# Mutating a nanobody against a YokE-like PH domain protein

The target is a YokE-like PH domain-containing protein from Microbispora.

Target sequence: MPLPSTVRERCRPFLDPDEVLHYLFPAYTQGANFIFAVTDRTITILHCGAFNRDRPKGVYARLPRATRIGPVNTNLDPVFRCNGMGYRVDDQYVSTILAADAEIAGAPVLPPDPEWET

Starting nanobody, numbered sequentially along the chain: EVQLVESGGGLVQAGESLRLSCAASGSSGSPEMMGWYRQPPGKQREGVAAIMIFGGTDYAESVKGRFAISKANAKNTVYLQMNSLRPEDTAVYYCKVTIGFKDYWGQGTQVTVSS

A model of the two together, with the target as the first chain:
């Protein structure tokens, strides 16, 4: 299921007013929840804390849009590394990550090599 | 493997305090997250308080200002100071520790607050 519009509205204050939000997906690492907001200009990673997956508390990182999110290692539960941190993501969002990466310079989504594999 | 030992639960009257502790053993490193959850009678388990390596502390709204989480890094032990207890704080309290992508849970300790 895509994230509800209420979650999108909670994320908007952390973005520039004229940014166009293209993709939104939750991710989890090390006991904490995050939301990745992929806009026309940035990948903004929002921190939600330990208990809520849908209520951002602040900006953890703001990355250039050209930053690759994937590849997603799907050998077990889906995981990816971004901005020096490994994240778990639900299966339903693997295609979202691939779509976001495919928009970078028109290339097919390519997995990065090996440090991601278990 | 990692084992969690919770202690400090019991029966108290409203307005009193309790201090819970949870010691993690069998781990070679510091947990990235340590926290407390609770399951009130007939309800789902809910988060109470957590310490996270890069997110600081997090509290449920219902306990802010009354509960305080802390940890002893050298002992891999997390504490929950529960002040101004209310009957609605009655629950089984569970310790949770996250190492990597794995979550570990304690056995639970009963906290009962009578009026």
């Amino acid at each position: 299921m895509p994230l509800p519009s209420t979650v999108r509205e909670r994320c908007r204050p952390f973005l520039d007013p004229d940014e166009v939000l293209h993709y939104l997906f939750p991710a989890y690492t090390q006991g904490a929840n995050f939301i990745f907001a992929v806009t026309d200009r940035t990948i903004t990673i929002l921190h939600c804390g330990a208990f809520n997956r849908d209520r951002p508390k602040g900006v953890y990182a703001r990355l250039p849009r050209a930053t690759r999110i994937g590849p997603v290692n799907t050998n077990l539960d889906p995981v990816f590394r971004c901005n020096g941190m490994g994240y778990r993501v639900d299966d339903q969002y693997v295609s979202t990550i691939l779509a976001a990466d495919a928009e970078i310079a028109g290339a097919p989504v390519l997995p990065p090599d090996p440090e991601w594999e278990t | 493997e990692v084992q969690l030992v919770e202690s400090g639960g019991g029966l108290v009257q409203a307005g009193e305090s309790l201090r819970l502790s949870c010691a993690a053993s069998g781990s070679s490193g510091s947990p990235e997250m340590m926290g407390w959850y609770r399951q009130p009678p007939g309800k789902q388990r809910e988060g109470v308080a957590a310490i996270m390596i890069f997110g600081g502390t997090d509290y449920a709204e219902s306990v802010k200002g009354r509960f305080a989480i802390s940890k002893a890094n050298a002992k891999n032990t997390v504490y929950l100071q529960m002040n101004s207890l209310r009957p609605e704080d009655t629950a089984v309290y569970y310790c949770k520790v996250t190492i990597g992508f794995k979550d570990y849970w304690g056995q639970g300790t009963q906290v009962t607050v009578s009026s």

All structures here are computed, and each mutation's effect is inferred from a prediction of the interface rather than measured.

## CDR2 and CDR3 around target F51 and Y28

Problem 1. Binder Y59, in CDR2, only grazes target F51. Would Y59D change predicted binding relative to the reference, the best design so far?

Solution. No, essentially not, so the starting design remains the reference. D59 grazes F51 too, suggesting that the ring contributes little.

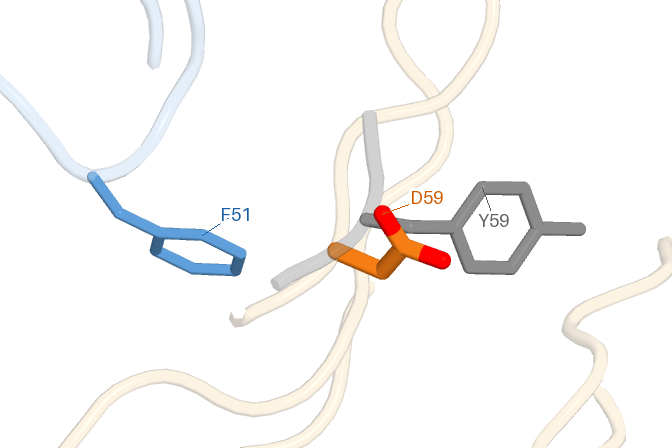
Y59D beside target F51, with the old side chain gray, the new one orange and target residues blue. Here and below, any dashes link polar atoms that lie close in one sampled model; the text follows the consensus of the predictions, so the two can differ.

Problem 2. Binder T98, in CDR3, rests on target G31. Up, down or flat: what does T98E do to predicted binding?

Solution. Flat, and it is not kept. E98 packs against target Y28 and hydrogen-bonds to it, but binder D103 loses its own bond to Y28 and binder F101 leaves target V79 and Y87. Gains and losses may cancel.

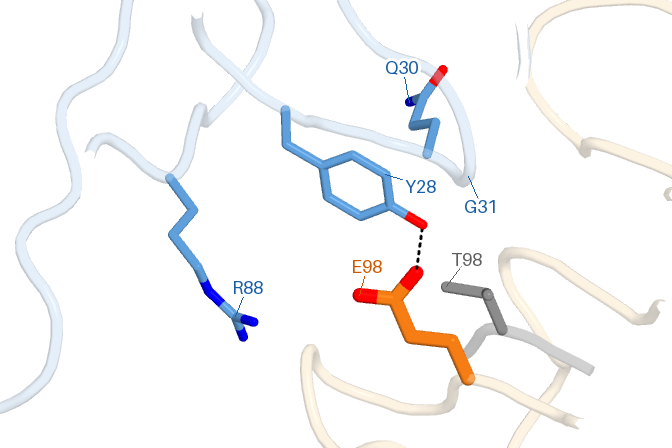
T98E with target Y28, Q30, G31 and R88.

Problem 3. In CDR2, binder A50 meets target F51, and binder M52 lies across target A32, G49 and A50. Is predicted binding lost with A50S and M52I?

Solution. Yes, it falls steeply, and the model cannot place the binder reliably. A polar serine may suit the aromatic ring poorly, or branched isoleucine may fit the small residues badly; this round cannot separate the two.

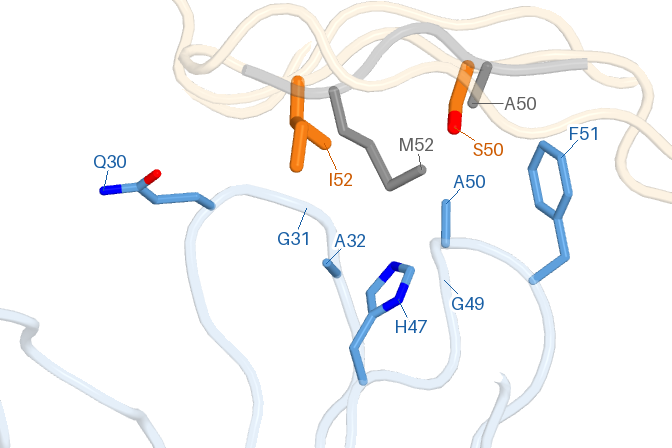
A50S and M52I near target A32, G49, A50 and F51.

Problem 4. Binder G55, in CDR2, has no lasting target contact. Would G55I bind any differently from the reference in the prediction?

Solution. Yes, more strongly, and it becomes the reference. I55 packs against target F34 and H47, while binder F54 gives up F34. A hydrophobic side chain probably covers ring surfaces that glycine cannot reach.

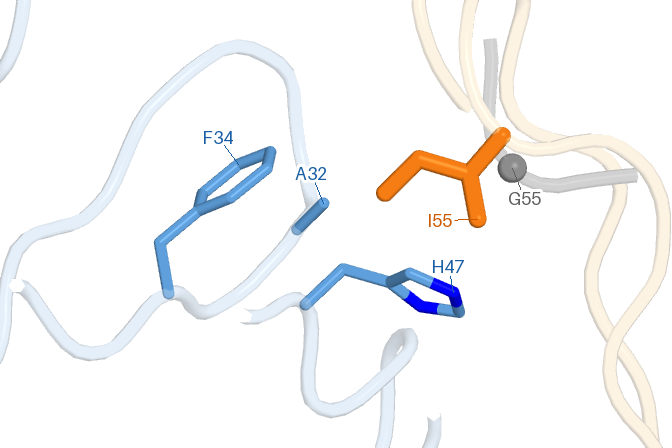
G55I with target A32, F34 and H47.

Problem 5. Binder I55 touches target F34 and H47, and binder T98 touches target Q30 and G31. Binder D58 packs against target F51, hydrogen-bonds to the target A50 backbone and forms a salt bridge with target K57. Do I55V, D58L and T98N send predicted binding up, down or leave it flat?

Solution. Far down, with no dependable bound structure. Leucine can make neither of aspartate's polar interactions, so D58L is a plausible cause, though it is not isolated.

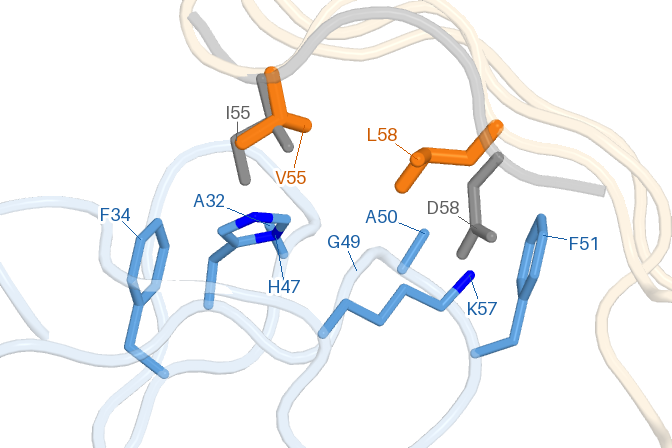
I55V and D58L near target F34, H47, A50, F51 and K57.

## The three loops and the target surface near Q30

Problem 6. Binder E32, in CDR1, leans on target Q30. Is binding predicted to be lost with E32D?

Solution. No, it is preserved, and the reference stands. D32 still reaches Q30, which gains a backbone-to-backbone hydrogen bond with binder G100. Either length of acidic side chain seems adequate.

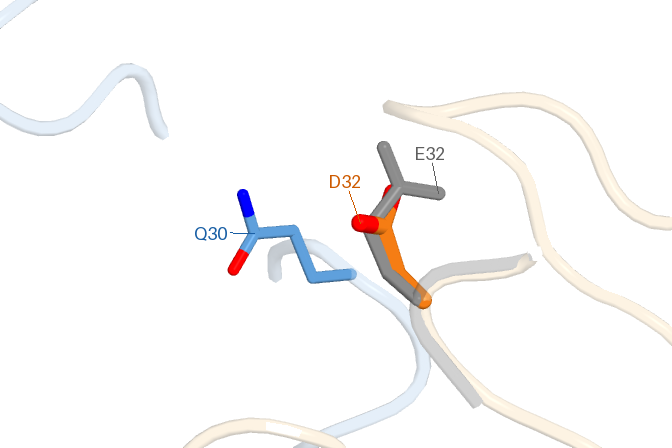
E32D beside target Q30.

Problem 7. Binder M33, in CDR1, sits on target G31. In CDR3, K96 brushes target Y28 and D103 hydrogen-bonds to it. Would M33L, K96L and D103F alter predicted binding?

Solution. Yes, they weaken it. L33 keeps G31, but neither L96 nor F103 holds onto the target, and binder T98 leaves G31. Stripping Y28 of polar partners may contribute, although no mutation is tested alone.

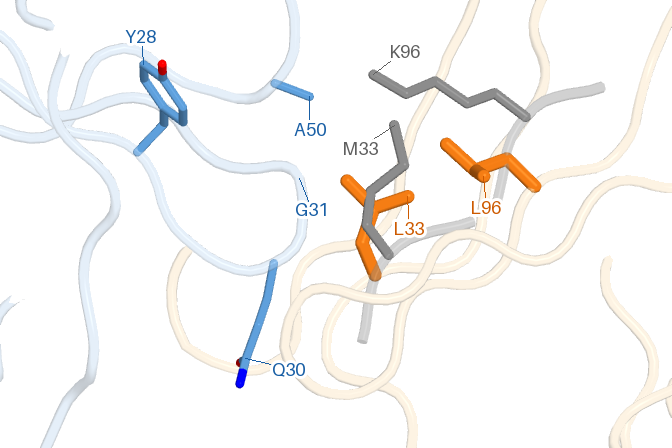
M33L and K96L near target Y28, Q30 and G31.

Problem 8. Binder E32 contacts target Q30, and binder T98 contacts target Q30 and G31. Is predicted binding up, down or flat with E32D and T98E together?

Solution. Flat, so neither is kept. D32 stays on Q30 and E98 again bonds to target Y28, while binder F101 loses target T29, V79 and G86. As in round 2, this looks like a trade of contacts.

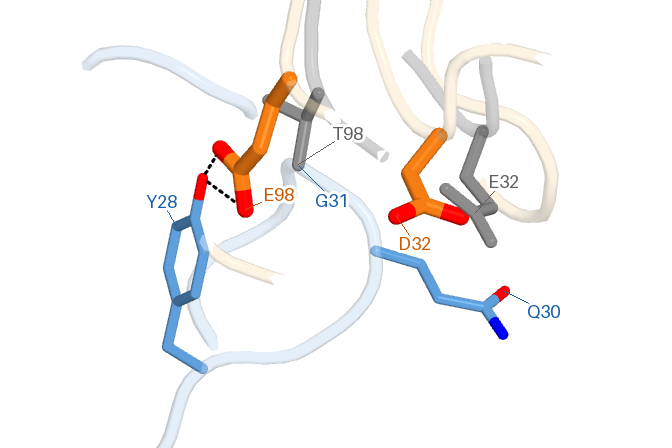
E32D and T98E with target Y28, Q30 and G31.

Problem 9. Binder I55 covers target F34 and H47, D58 engages target A50, F51 and K57, and Y59 skims F51. Is predicted binding lost with I55R, D58N and Y59G?

Solution. Yes, severely, and no trustworthy complex emerges. Arginine brings charge to a packing site, asparagine cannot form the salt bridge, and glycine may loosen the backbone. Any of these could be responsible.

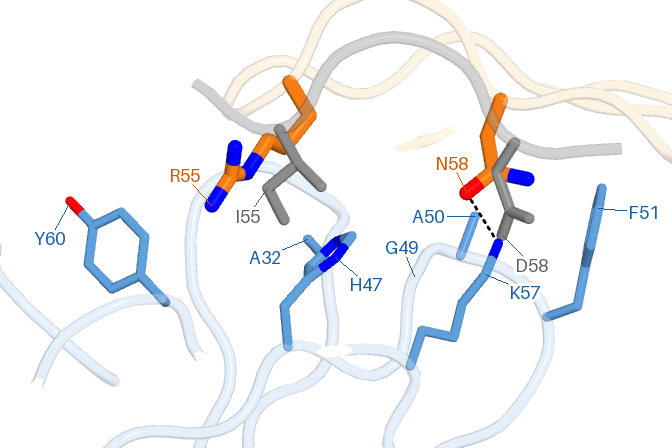
I55R and D58N near target H47, A50, F51 and K57.

Problem 10. Binder A50 touches target F51, and binder D103 bonds to target Y28. In CDR3, F101 lies against target T29, V79, G86, Y87 and R88, with a backbone hydrogen bond to R88. Would A50P, F101Y and D103S change predicted binding?

Solution. Yes, it is much weaker, and the binder's position becomes uncertain. Proline may distort the binder's strand, or tyrosine's hydroxyl may fit poorly; the blame cannot be assigned.

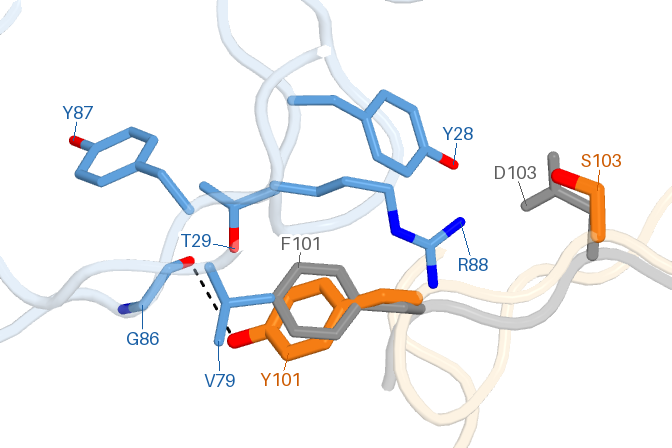
F101Y and D103S near target Y28, V79, Y87 and R88.

Problem 11. Binder S28, in CDR1, has no steady contact, while F54, in CDR2, rests on target Q30 and M85. Up, down or flat: how do S28D and F54V affect predicted binding?

Solution. Up, and both join the reference. D28 stays clear of the target, and V54 packs against Q30 and target F34. Binder M52 gains target G31, and binder I55 gains target G49. The smaller valine may let CDR2 settle closer, though an indirect effect of S28D remains possible.

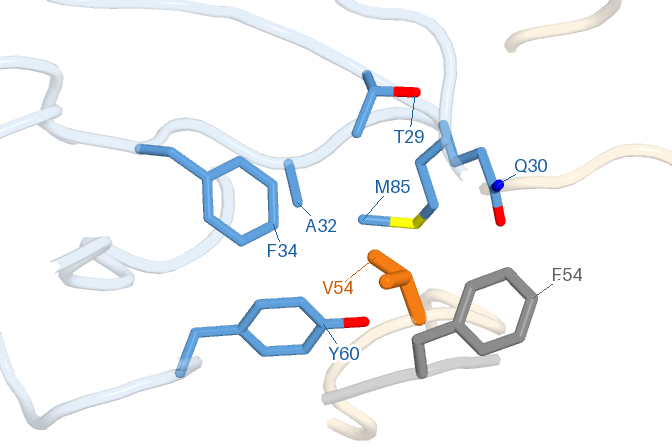
F54V with target Q30, F34 and M85.

Problem 12. Binder E32 touches target Q30, and binder I55 now spans target A32, F34, H47, G49 and Y60. Is predicted binding lost with E32D and I55V?

Solution. No, it holds, and the reference is unchanged. V55 keeps the rings of F34, H47 and Y60 but loses A32 and G49. D32 stays on Q30, and binder K96 gains a hydrogen bond to target Y28. Covering the rings may be the main job of position 55.

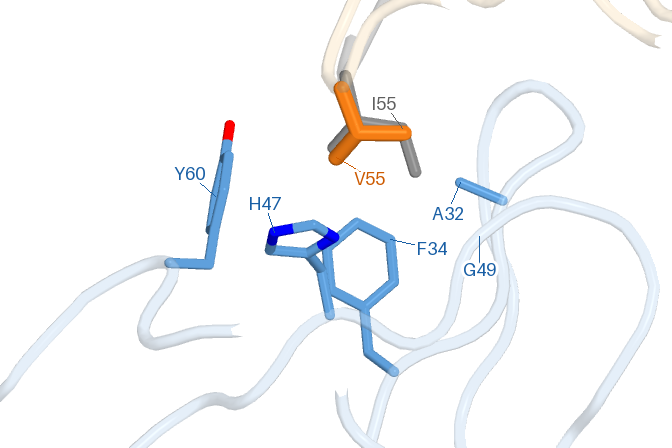
I55V with target A32, F34, H47, G49 and Y60.

Problem 13. Binder T98 lies on target G31, whereas P31 in CDR1 and K102 in CDR3 make no lasting contact. Would P31F, T98E and K102V shift predicted binding?

Solution. Yes, they strengthen it, and all three are carried forward. E98 packs against target Y28 and hydrogen-bonds to it as binder D103 lets go; F31 and V102 stay off the target. Since T98E was neutral earlier, the contacts do not explain the gain. Loop shape may play a part.

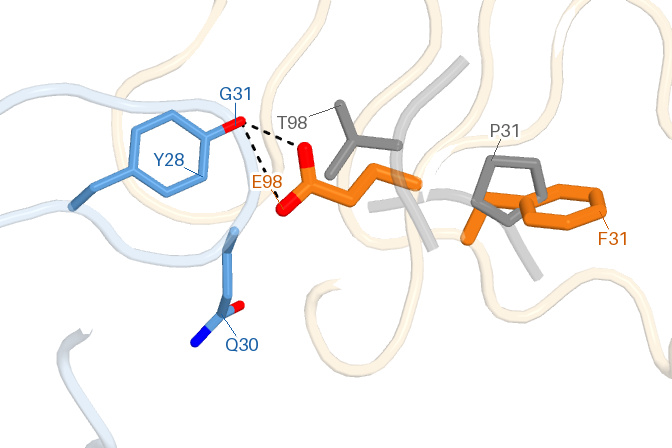
P31F and T98E near target Y28, Q30 and G31.

## Packing near target R88, Q30 and A32

Problem 14. Binder F101 now packs against target Y28, Y87 and R88. Does F101I move predicted binding up or down, or leave it flat?

Solution. Down. I101 merely grazes R88. A broad, flat ring probably reaches across this patch in a way that compact, branched isoleucine cannot.

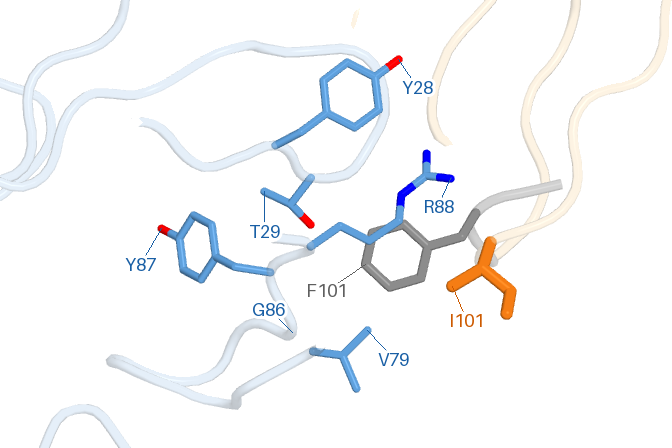
F101I with target Y28, Y87 and R88.

Problem 15. Binder E32 rests on target Q30, and binder Y59 just reaches target F51. Is predicted binding lost with E32L and Y59M?

Solution. Yes, it drops sharply. L32 still touches Q30, M59 has no steady contact, and binder F101 loses target Y28. These modest shifts hardly explain the fall. The earlier tolerance of Y59D casts suspicion on removing the acid at 32, without proving it.

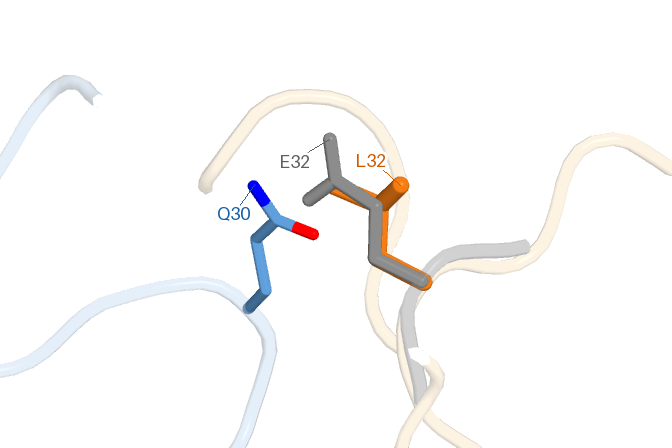
E32L beside target Q30.

Problem 16. Binder M52 covers target G31, A32, G49 and A50; I55 covers target A32, F34, H47, G49 and Y60; and F101 covers target Y28, Y87 and R88. Would M52I, I55L and F101M make any difference to predicted binding?

Solution. Yes, it is far weaker. I52 loses G31, L55 loses A32 and G49, and M101 makes only glancing contacts. Binder V54 also leaves target Q30 and F34. All three replacements are hydrophobic, so shape appears to matter as well.

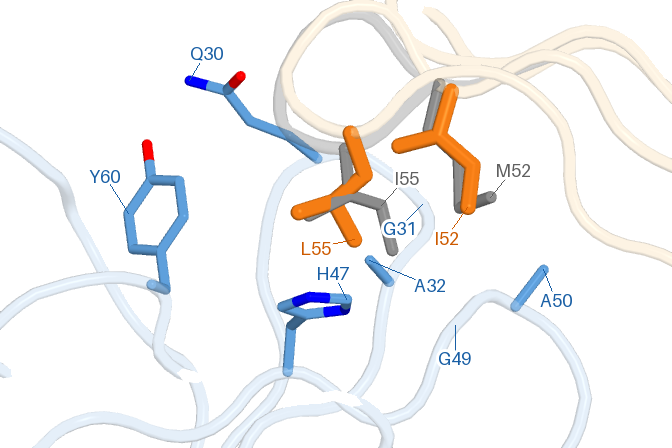
M52I and I55L near target G31, A32, H47, G49 and Y60.

Problem 17. Binder M52 stretches over target G31, A32, G49 and A50. Up, down or flat: what is the predicted effect of M52S?

Solution. Down, by a wide margin. S52 keeps G31 and hydrogen-bonds to the target Q30 backbone, but abandons the rest, and binder I55 loses target F34 and Y60. The new bond apparently cannot replace methionine's long nonpolar surface.

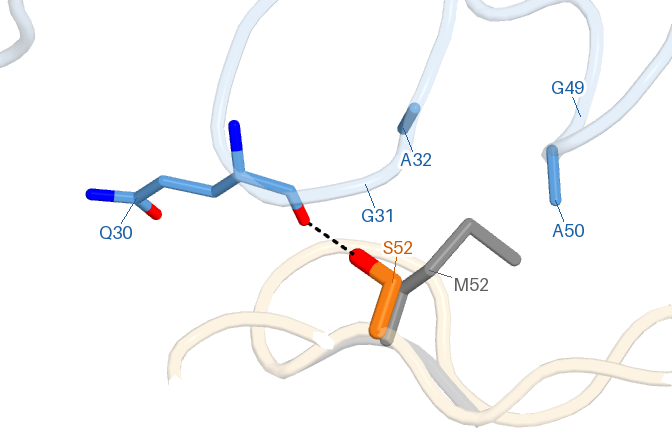
M52S with target Q30, G31, A32, G49 and A50.

Problem 18. Binder M52 and I55 together cover target G31, A32, F34, H47, G49, A50 and Y60, while binder E98 packs against and bonds to target Y28. Is predicted binding lost with M52I, I55V and E98Q?

Solution. Yes, it declines. Q98 keeps both interactions with Y28 and adds a bond to the G31 backbone, but I52 loses G31, V55 loses A32 and G49, and binder V54 leaves F34. With I55V tolerated in round 12, M52I is a likely contributor, though E98Q is not cleared.

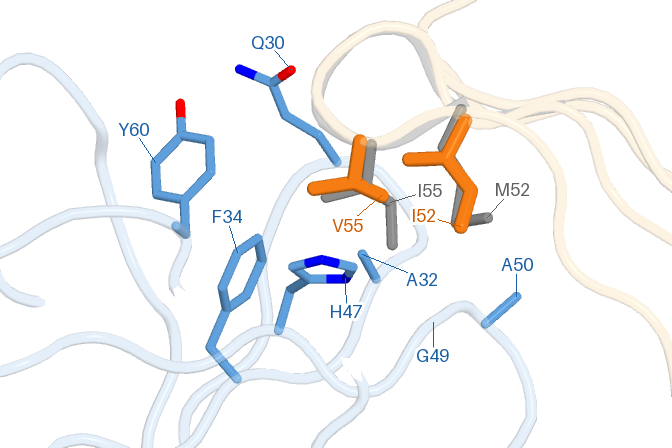
M52I and I55V near target A32, F34, H47, G49 and Y60.

## What the target asks of a binder

The best design comes from round 13 and carries S28D, P31F, F54V, G55I, T98E and K102V. It is predicted to bind far better than the start, with a confidently modelled interface.

Final sequence: EVQLVESGGGLVQAGESLRLSCAASGSDGSFEMMGWYRQPPGKQREGVAAIMIVIGTDYAESVKGRFAISKANAKNTVYLQMNSLRPEDTAVYYCKVEIGFVDYWGQGTQVTVSS

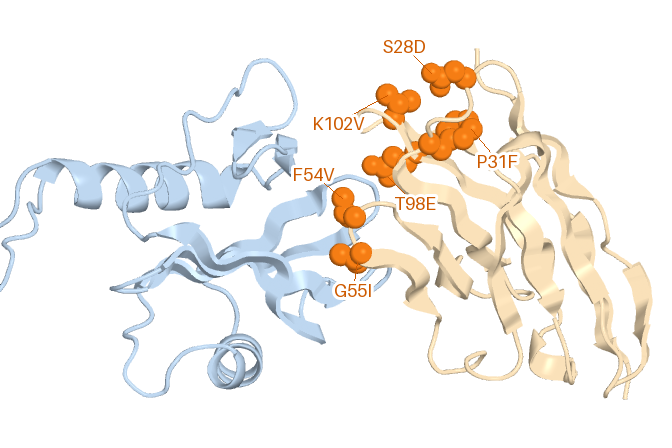
The final complex, with the target pale blue, the binder pale orange and side chains that differ from the start as orange spheres.

The predictions favor a closely fitted, hydrophobic CDR2: flexible methionine at binder 52 over the small target residues G31, A32, G49 and A50, and isoleucine or perhaps valine at 55 against target F34, H47 and Y60. Valine at 54 also suits, though it arrived with S28D. Binder Y37 and A50 rest on target F51, and binder D58 bonds to the target A50 backbone and K57. Every variant changing binder 50 or 58 fares badly, always alongside other mutations.

Elsewhere, they favor phenylalanine at binder 101 against target Y28, Y87 and R88, a hydrogen-bonding partner for Y28 such as binder E98, and probably an acid at binder 32 beside target Q30. They argue against shortening or branching M52, replacing the F101 ring, and giving up broad packing for a hydrogen bond.